# Binding a Methyltransferase: A Walk Through the Changes

Our target is a methyltransferase type 11 from Gammaproteobacteria, and the binder is a 72-residue miniprotein.

Target sequence: MISIARNKHPDVNFIHGDICEHQITDKYDFITAWDSIWHVPLNEQRNVITKIVEMLNPGGVFIFSFGGTDEQGEHTNSVMGPEVYYSTLGTHGFLQLFIELGCVIRHLEFDQYPELHTYLIVEQSSV

Starting binder: RRRRRRRRLLRRRRRKLRRLIRYLLSTIGVSEDSYNKFIDVMDDLDEDDYWWPNPEIYMLKLGDDLYVFVDR

In silico complex, binder last:
């Protein structure tokens, strides 16, 4: 099936799949997931983050947004219309995971305070 | 109504994301053309997309190749 975006941008490499299951073997220098992977099931968050970090070249940078809660959790809401699922490892959970994976934490910000929308900038080890 | 509030929130979030991405890409040496392409693709996916949730992951290589992973 051809998406409208593929037709508009034939020089862009679109990959269609389930991020929880898809194997991506290529490496990249910059990855961003803004308001996107917080829809991944809670029990898959660690696997998805690990997969993305493994997709980074040494010195590569990953930015993503998440729910900056104290504890991991999941919820749904319909503030934006239909019921939408969200999950997060929480701020500590994501920080701990990136450190376990050998990344350097470059920036953390609650960018919509007092809402809990938060983002991190991490860098893959230069080794 | 809810769509109007959603569009206002999305525009505000995109503005912050654009400034952040532009800064980071410049510090790691990614070209302005690659930045502009990234923004064009992001804007087009947002426009096509009444669609929630929005599971895109954007991936760039030095060499200015853009990859977009679209979760089903």
């Amino acid at each position: 099936m051809i998406s409208i975006a593929r037709n508009k941008h034939p020089d862009v490499n679109f990959i269609h799949g389930d991020i929880c299951e898809h194997q991506i073997t290529d490496k990249y220098d910059f990855i961003t997931a803004w308001d996107s992977i917080w829809h991944v099931p809670l029990n898959e968050q660690r696997n998805v983050i690990t997969k993305i970090v493994e997709m980074l070249n040494p010195g590569g940078v990953f930015i993503f947004s998440f729910g900056g809660t104290d504890e991991q959790g999941e919820h749904t809401n319909s503030v934006m219309g239909p019921e939408v699922y969200y999950s997060t490892l929480g701020t500590h959970g994501f920080l701990q995971l990136f450190i376990e994976l050998g990344c350097v934490i470059r920036h953390l910000e609650f960018d919509q305070y007092p809402e809990l929308h938060t983002y991190l900038i991490v860098e893959q080890s230069s080794v | 109504r809810r769509r109007r509030r959603r569009r206002r929130l999305l525009r505000r979030r995109r503005r912050k994301l654009r400034r952040l991405i532009r800064y980071l890409l410049s510090t790691i040496g990614v070209s302005e053309d690659s930045y502009n392409k990234f923004i064009d693709v992001m804007d087009d996916l947002d426009e096509d997309d009444y669609w929630w949730p929005n599971p895109e992951i954007y991936m760039l290589k030095l060499g200015d190749d853009l990859y977009v992973f679209v979760d089903r």

Every structure and every binding effect described here was computed, not measured; plausible as they are, they remain predictions.

## Step 1: W52T, Y67N, V68Y

We began with three changes. In the binder, loop residue Trp52 packed against target Val84. Tyr67, on the second strand, lay on target Asn13 and Tyr28. Its neighbor Val68 covered target Phe14 and paired backbone to backbone with Asn13 and Ile15.

Together, the changes were predicted to be damaging, so the starting design stayed the running best. Asn67 kept its neighbors and added a hydrogen bond to Asn13, and Tyr68 kept Val68's contacts. Thr52, however, had no steady contact, so the loss of Trp52's bulk may have mattered.

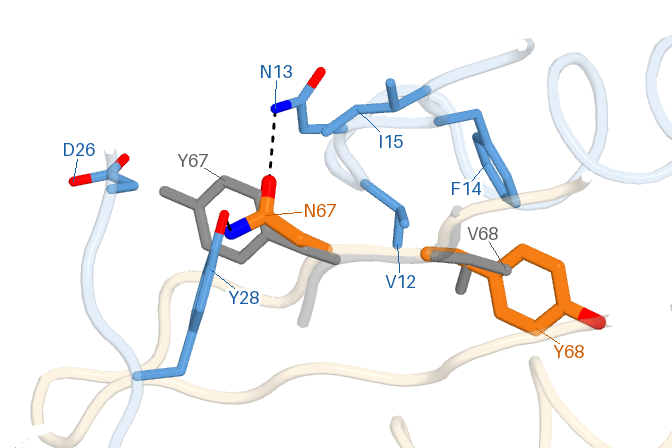
Close-up of V68Y and Y67N near target Asn13, Phe14 and Tyr28, with the old side chains gray, the new ones orange and the target's residues blue. These views use one predicted model apiece and draw its polar contacts as dashes; only those that persist from model to model count as bonds in the text.

## Step 2: F38A, I57M, V68S

Next came Phe38, on the binder's second helix, which packed on target Thr32. Ile57, on the first strand, sat against target Ile19 and Ile37, and Val68 again covered Phe14.

Predicted affinity fell sharply, and the running best stood. The model gave no pose clear enough to read new contacts from. Two of the changes trimmed greasy side chains to small ones, which may have cost hydrophobic cover, but the three effects can't be separated.

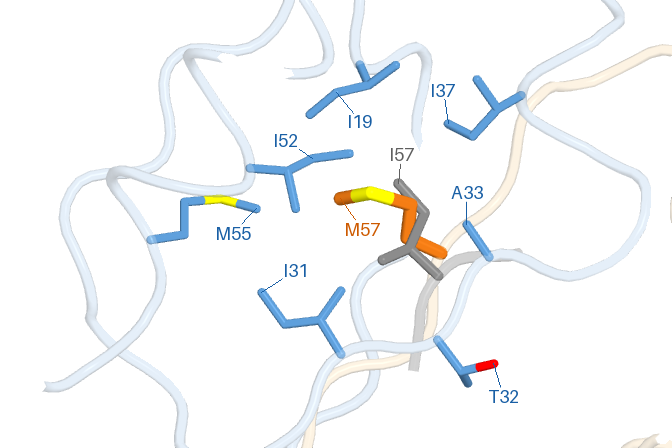
Close-up of I57M, with target Ile19, Ala33 and Ile37 among the residues drawn.

## Step 3: V41I, Y58M, K61Y

Val41, on the second helix, packed on target His9 and Phe14. Tyr58, on the first strand, packed on target Thr32 and shared backbone hydrogen bonds with it. Lys61 made a salt bridge with target Asp26 and lay against Tyr28.

This set was predicted to destabilize the complex badly, so nothing was carried forward. Again there was no reliable pose. Met58 is greasy but lacks an aromatic ring, which is one possible reason among three changes.

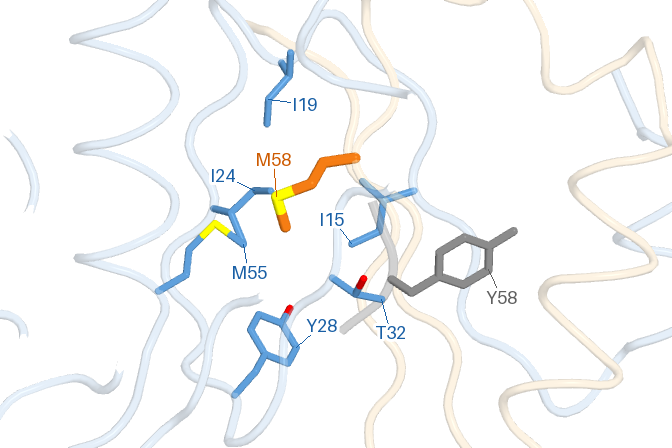
Close-up of Y58M, laid onto the earlier design's pose, with target Thr32 and Tyr28 among the residues drawn.

## Step 4: I28F, K61I, V70I

Ile28, near the end of the first helix, only grazed target Asp29 and Phe30. Lys61 held its salt bridge to Asp26, and Val70 packed on target His16 while its backbone paired with Ile15 and Gly17.

Predicted binding was weaker, and the running best didn't change. Yet the new side chains found partners: Phe28 met Val61, Ile61 met Tyr28 and Ile31, and Ile70 added Ile2. The cost may lie elsewhere, since Tyr58 lost its backbone pairing with Thr32 and Phe38 lost its packing there.

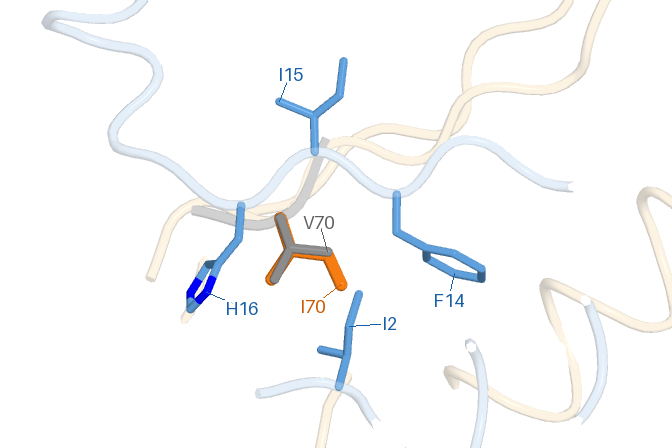
Close-up of V70I beside target Ile2 and His16.

## Step 5: L20V, N54E, Y67E

Leu20, on the first helix, packed on target Ile63 and Tyr119. Loop residue Asn54 brushed target Asp35 and Ser36. Tyr67 still covered Asn13 and Tyr28.

The set was predicted to be tolerated, with affinity about level, and the running best was kept. Val20 held on to Tyr119 but not Ile63, and Glu54 had no steady contact. Glu67 sat near target Asp26, a like charge, but also gained a hydrogen bond to Tyr28, which may have balanced the repulsion.

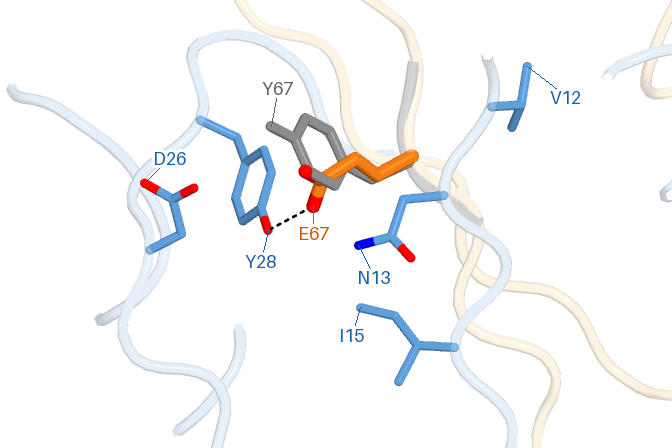
Close-up of Y67E near target Asn13, Asp26 and Tyr28.

## Step 6: R6S, I21A, L45K

Arg6, early in the first helix, packed on target Met80. Further along, Ile21 packed on target Phe30. On the second helix, Leu45 sat on target Ala5.

What happens when all three are cut back or charged? The complex was predicted to be strongly destabilized, and the running best stayed put. No trustworthy pose emerged. Shrinking Ile21 and putting a charge beside Ala5 would both be expected to weaken greasy contacts, though neither was tested alone.

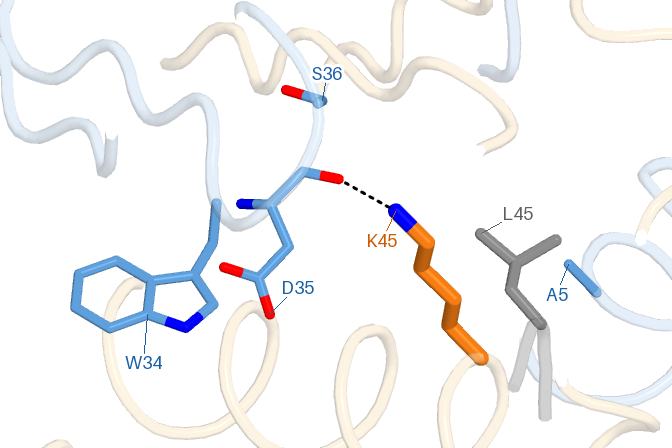
Close-up of L45K, with target Ala5 and Trp34 among the residues drawn.

## Step 7: I28H, M59F, V70A

Ile28 was changed again, as was Val70 with its packing on target His16. The new position was Met59, on the first strand, which packed on target Tyr28, Ile31 and Met55.

The result was predicted to be damaging, and the changes were dropped. His28 packed on Phe30, and Phe59 kept all of Met59's partners. Ala70 kept the backbone pairing but lost His16, perhaps because it is smaller. That loss may have contributed.

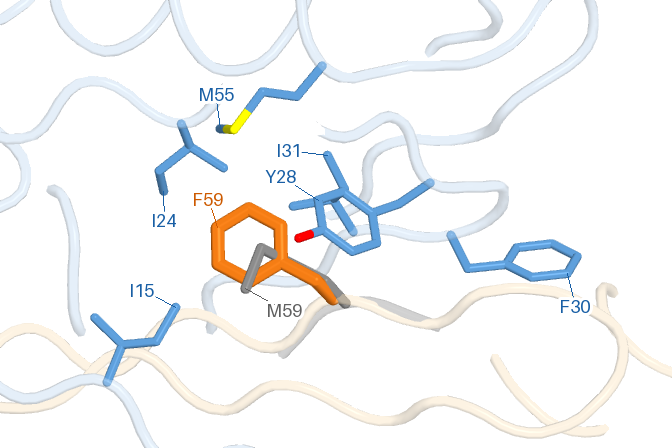
Close-up of M59F against target Tyr28, Ile31 and Met55.

## Step 8: R6F, Y67K, R72N

Arg6 packed on Met80 and Tyr67 on Asn13 and Tyr28, as before. Arg72, at the binder's tail, made a salt bridge with target Asp18 and paired its backbone with Gly17.

Predicted affinity barely moved, and the running best remained. Phe6 still covered Met80. Lys67 added Ile15 and a hydrogen bond to Tyr28. Asn72 lost the salt bridge but gained a hydrogen bond to His16, so new polar contacts may have made up for the lost charge pair.

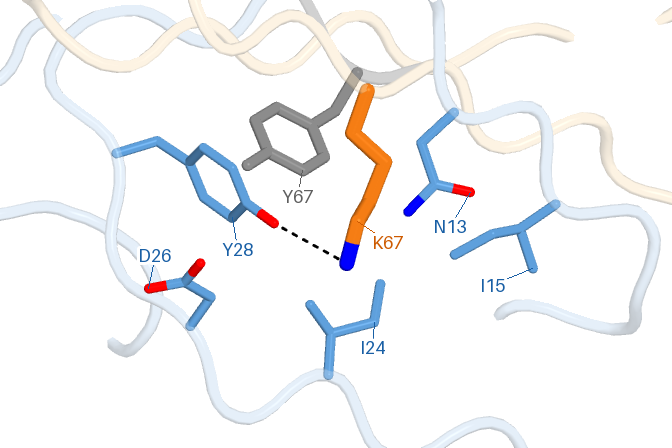
Close-up of Y67K near target Asn13, Ile15 and Tyr28.

## Step 9: R6Y, D44E, Y67H

Two familiar positions changed along with Asp44, on the second helix, which made a salt bridge with target Lys8 and a hydrogen bond to His9.

These changes were predicted to be tolerated, with no real gain, so the running best held. Tyr6 stayed on Met80, and His67 formed hydrogen bonds to Asn13 and Tyr28. Glu44 lost the bond to His9 but kept the salt bridge, as its matching negative charge would suggest.

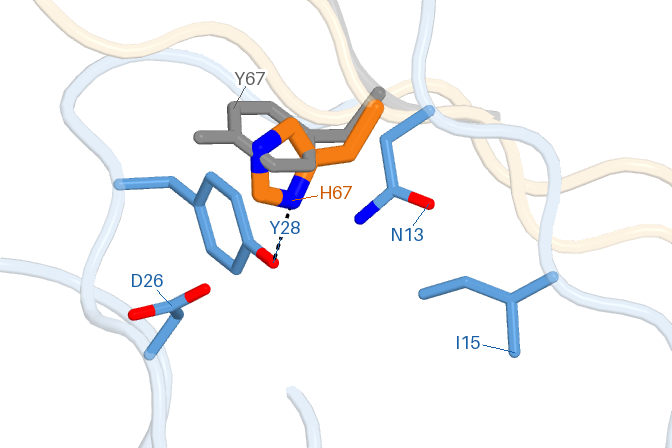
Close-up of Y67H near target Asn13 and Tyr28.

## Step 10: L17V, Y58Q, K61H

Leu17, on the first helix, packed on target Trp34. Tyr58 and Lys61 were both changed for a second time, putting the Thr32 and Asp26 contacts at stake.

Predicted binding was far weaker, and the running best was untouched. The pose was too uncertain to interpret. Gln58, like the earlier Met58, lacks Tyr58's aromatic ring; that may matter, but both trials carried other changes.

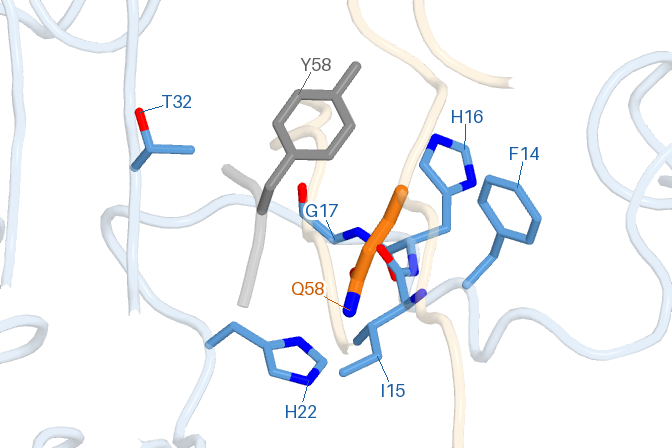
Close-up of Y58Q, laid onto the earlier design's pose, with target Thr32 and Phe14 among the residues drawn.

## Step 11: R6K, L45F, L60S

Arg6 and Leu45 had been touching Met80 and Ala5. Leu60, on the first strand, packed on target Phe30 and paired its backbone with Asp29 and Phe30.

The complex was predicted to be destabilized, and the running best survived. Lys6 still reached Met80, but Phe45 found no steady partner. Ser60 kept the backbone pairing and lost the packing, probably because a small polar side chain covers an aromatic ring poorly.

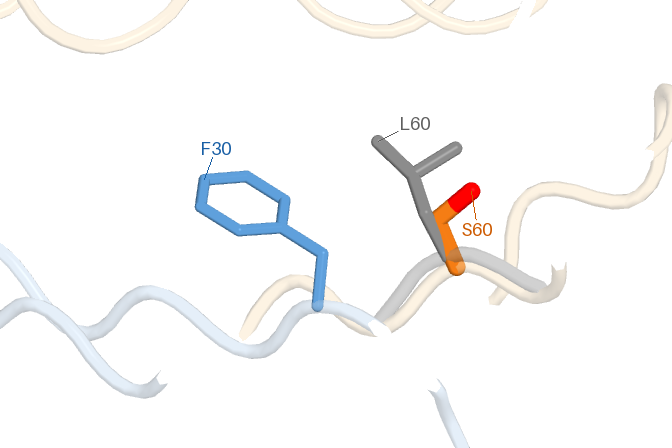
Close-up of L60S at target Phe30.

## Step 12: L20F, I57V, L62Q

Leu20 packed on Ile63 and Tyr119, and Ile57 on Ile19 and Ile37. Leu62, just past the first strand, packed on target Asp29 and bonded to it through its backbone.

Predicted affinity fell, so the changes went no further. The binder shifted on the target. Phe20 moved to His107, Val57 lost both isoleucines, and Gln62 bonded to the backbone of Lys27. Arg6 and Ile21 also lost their contacts. The larger Phe20 may not have fitted, though the shift could have come from any of the three.

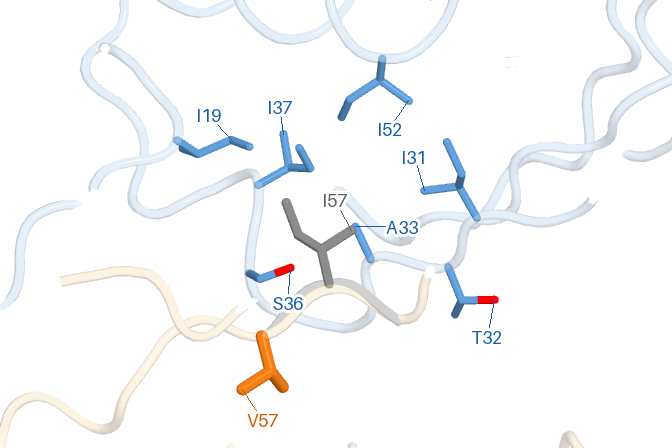
Close-up of I57V, with target Ile19, Ser36 and Ile37 among the residues drawn.

## Step 13: R2L, L17P, Y67K

Arg2's side chain bonded to the backbone of target Val79. Leu17 packed on Trp34, and Tyr67 on Asn13 and Tyr28.

The set was predicted to be damaging, and the running best carried on. Leu2 touched nothing steadily, as expected once its polar group was gone. Pro17 still met Trp34, but nearby Arg13 lost Gln112. Lys67 made the same contacts as in step 8, where its set was tolerated, so it is a less likely culprit.

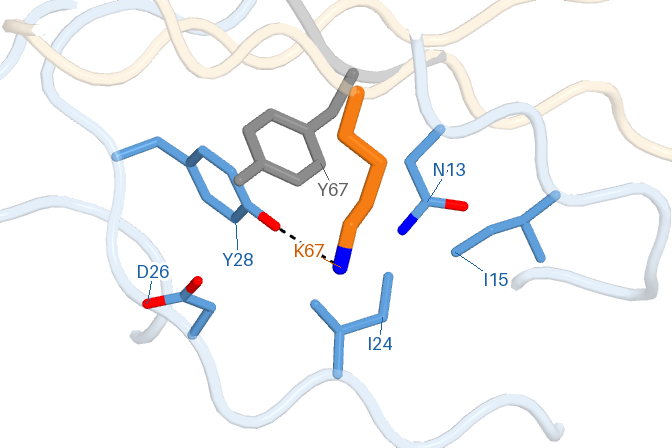
Close-up of Y67K near target Asn13, Ile15 and Tyr28, from the set with R2L and L17P.

## Step 14: L60I, D71Q, R72N

Leu60 packed on Phe30. Asp71, on the second strand, sat close to target Asp18, a like charge, while its side chain bonded to the backbone of Ile19. Arg72 had its salt bridge to Asp18.

Predicted binding was stronger, and this design became the running best. Ile60 kept every contact of Leu60. Gln71 kept the bond to Ile19 and packed on Asp18 and Ile19. Asn72 gave up the salt bridge but kept its pairing with Gly17. Relief of the repulsion between the two aspartates is a likely contributor, though not an isolated one.

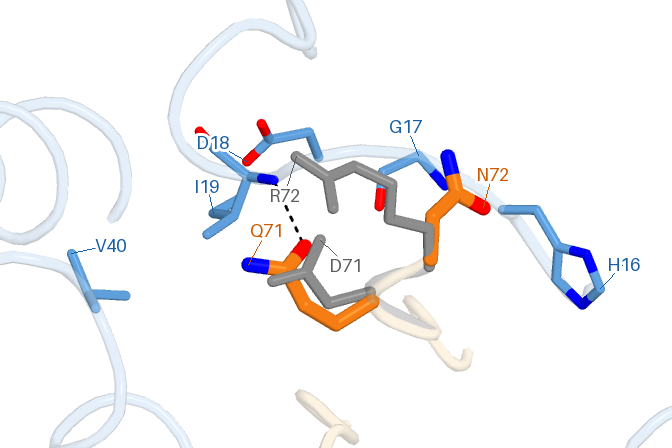
Close-up of D71Q and R72N near target Gly17, Asp18 and Ile19.

## Step 15: R6F, I28T, N54D

In the new running best, Ile28 packed on target Asp29, Asn54 brushed Trp34, Asp35 and Ser36, and Arg6 still covered Met80.

Predicted affinity dropped steeply, and the step 14 design was kept. The binder shifted again. Phe6 held Met80, but Thr28 merely grazed Val61 and Asp54 had no steady contact. Leu20, Leu24 and Leu25 each lost a greasy partner. The smaller, more polar Thr28 may have loosened this end of the helix.

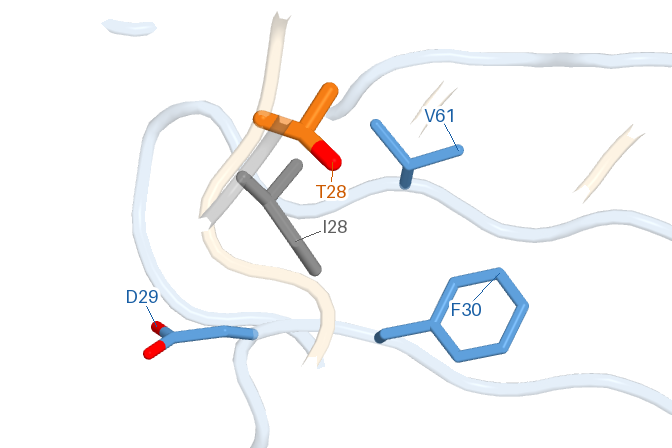
Close-up of I28T near target Asp29, Phe30 and Val61.

## Step 16: P55I, M59F, K61S

Pro55, at the start of the first strand, only grazed target Ser36. Met59 packed on Tyr28, Ile31 and Met55, and Lys61 held its salt bridge to Asp26.

The set was predicted to be advantageous, and it became the running best. Ile55 packed on His39, and Phe59 added Ile24 to its partners. Ser61 lost the salt bridge and barely met Tyr28 and Asp29. The extra hydrophobic contact may outweigh that loss. M59F had also appeared in the weaker set of step 7, so its value may depend on its companions.

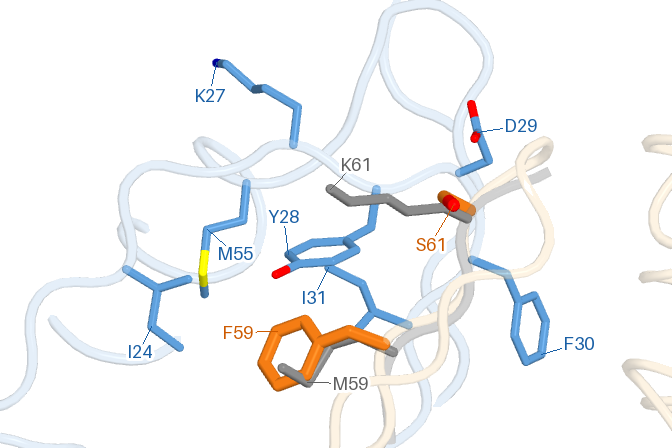
Close-up of M59F and K61S, with target Ile24, Tyr28 and Ile31 among the residues drawn.

## Step 17: Y50H, E56L, I60W

Loop residue Tyr50 grazed target Met1. Glu56 bonded to Ser36 through its backbone, and Ile60 covered Phe30.

The complex was predicted to be less stable, so the step 16 design remained. Locally, little was lost: His50 packed on Met1, Leu56 kept its backbone bond, and Trp60 added Thr32. But Leu24 lost Ile121 and Ile28 lost Phe30. Trp60's extra bulk may have disturbed its surroundings.

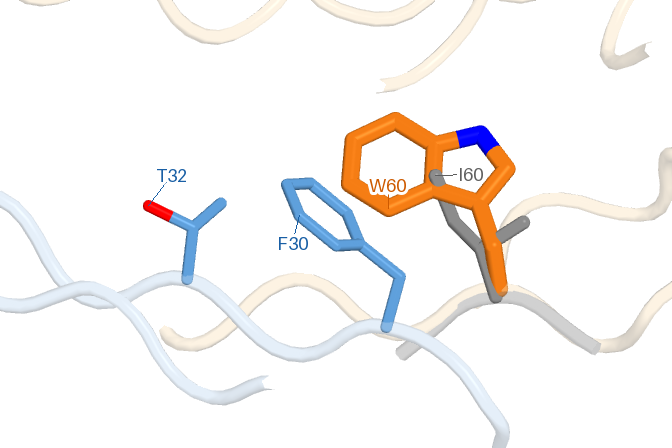
Close-up of I60W at target Phe30 and Thr32.

## Step 18: L25A, N54Q, Q71M

Leu25, on the first helix, packed on Phe30. Asn54 brushed Asp35, Ser36 and His39, and Gln71 packed on Gly17 and Asp18 while bonding to the backbone of Ile19.

Predicted binding was much weaker, and the running best was retained. Ala25 and Gln54 had no steady contacts. Met71 packed on Asp18 and Ile19 but, having no polar group to offer, lost the hydrogen bond. Lost cover over Phe30 may also have counted.

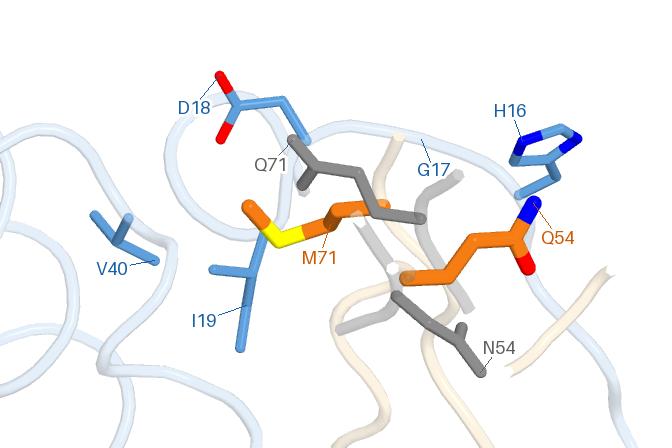
Close-up of Q71M and N54Q, with target Gly17, Asp18 and Ile19 among the residues drawn.

## Step 19: R6M, T27E, L45I

Arg6 now only grazed Met80, Thr27 on the first helix had no steady contact, and Leu45 packed on Ala5.

Predicted affinity was essentially unchanged, and the running best stood. Met6 grazed Val79 and Met80, Glu27 made a salt bridge with target Arg106, and Ile45 moved to Ile2 and Phe14. One greasy side chain replacing another at position 45 may explain the tolerance there; the new salt bridge brought no visible gain.

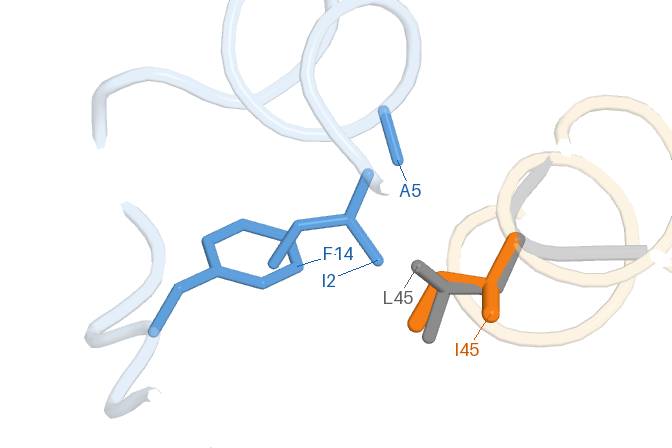
Close-up of L45I near target Ile2, Ala5 and Phe14.

## The design that came through

The overall best was the design from step 16, carrying L60I, D71Q, R72N, P55I, M59F and K61S. Its predicted binding was far stronger than the starting design's.

Final binder: RRRRRRRRLLRRRRRKLRRLIRYLLSTIGVSEDSYNKFIDVMDDLDEDDYWWPNIEIYFISLGDDLYVFVQN

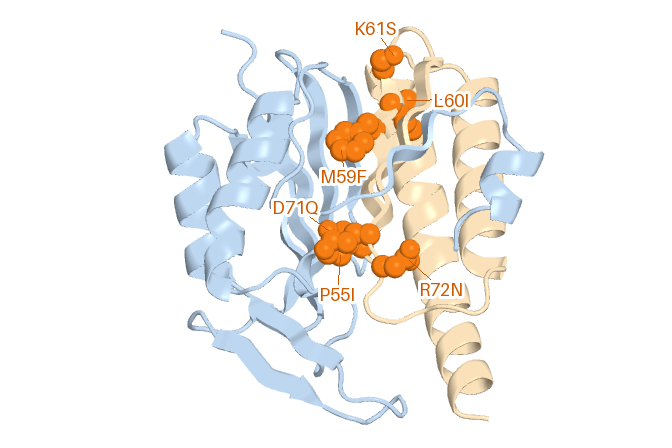
The whole final complex, with the target pale blue, the binder pale orange and the side chains that differ from the start shown as orange spheres.

## What this target wants from a binder

The predictions favor a greasy first helix. Leu17, Leu20, Ile21, Leu24, Leu25 and Ile28 cover target Trp34, Phe30, Val61, Ile63, Tyr119 and Ile121. Sets that shrank Ile21 or Leu25 to alanine fared very badly, and none of the three replacements at Ile28 appeared in a successful set. L20V, by contrast, was in a tolerated one.

On the first strand, keep Tyr58 over Thr32 and a medium-sized greasy residue at position 60 over Phe30; serine and tryptophan there both came in weaker sets. Ile57 is also best left alone. Phe59 belongs to the best design, but its effect was never isolated.

On the second strand, a neutral, polar Gln71 suits the neighborhood of target Asp18 better than a negative charge appears to. Position 67 is forgiving and accepted several polar side chains, as long as its companions were harmless. Position 6 took large side chains of varied character.

On the second helix, keep a negative charge at position 44 for Lys8, and a greasy, aliphatic side chain at 45. Avoid assuming that every salt bridge is essential: those of Lys61 and Arg72 were both lost on the way to the best design. Because the changes came in threes, these are leanings to test one at a time, not settled rules.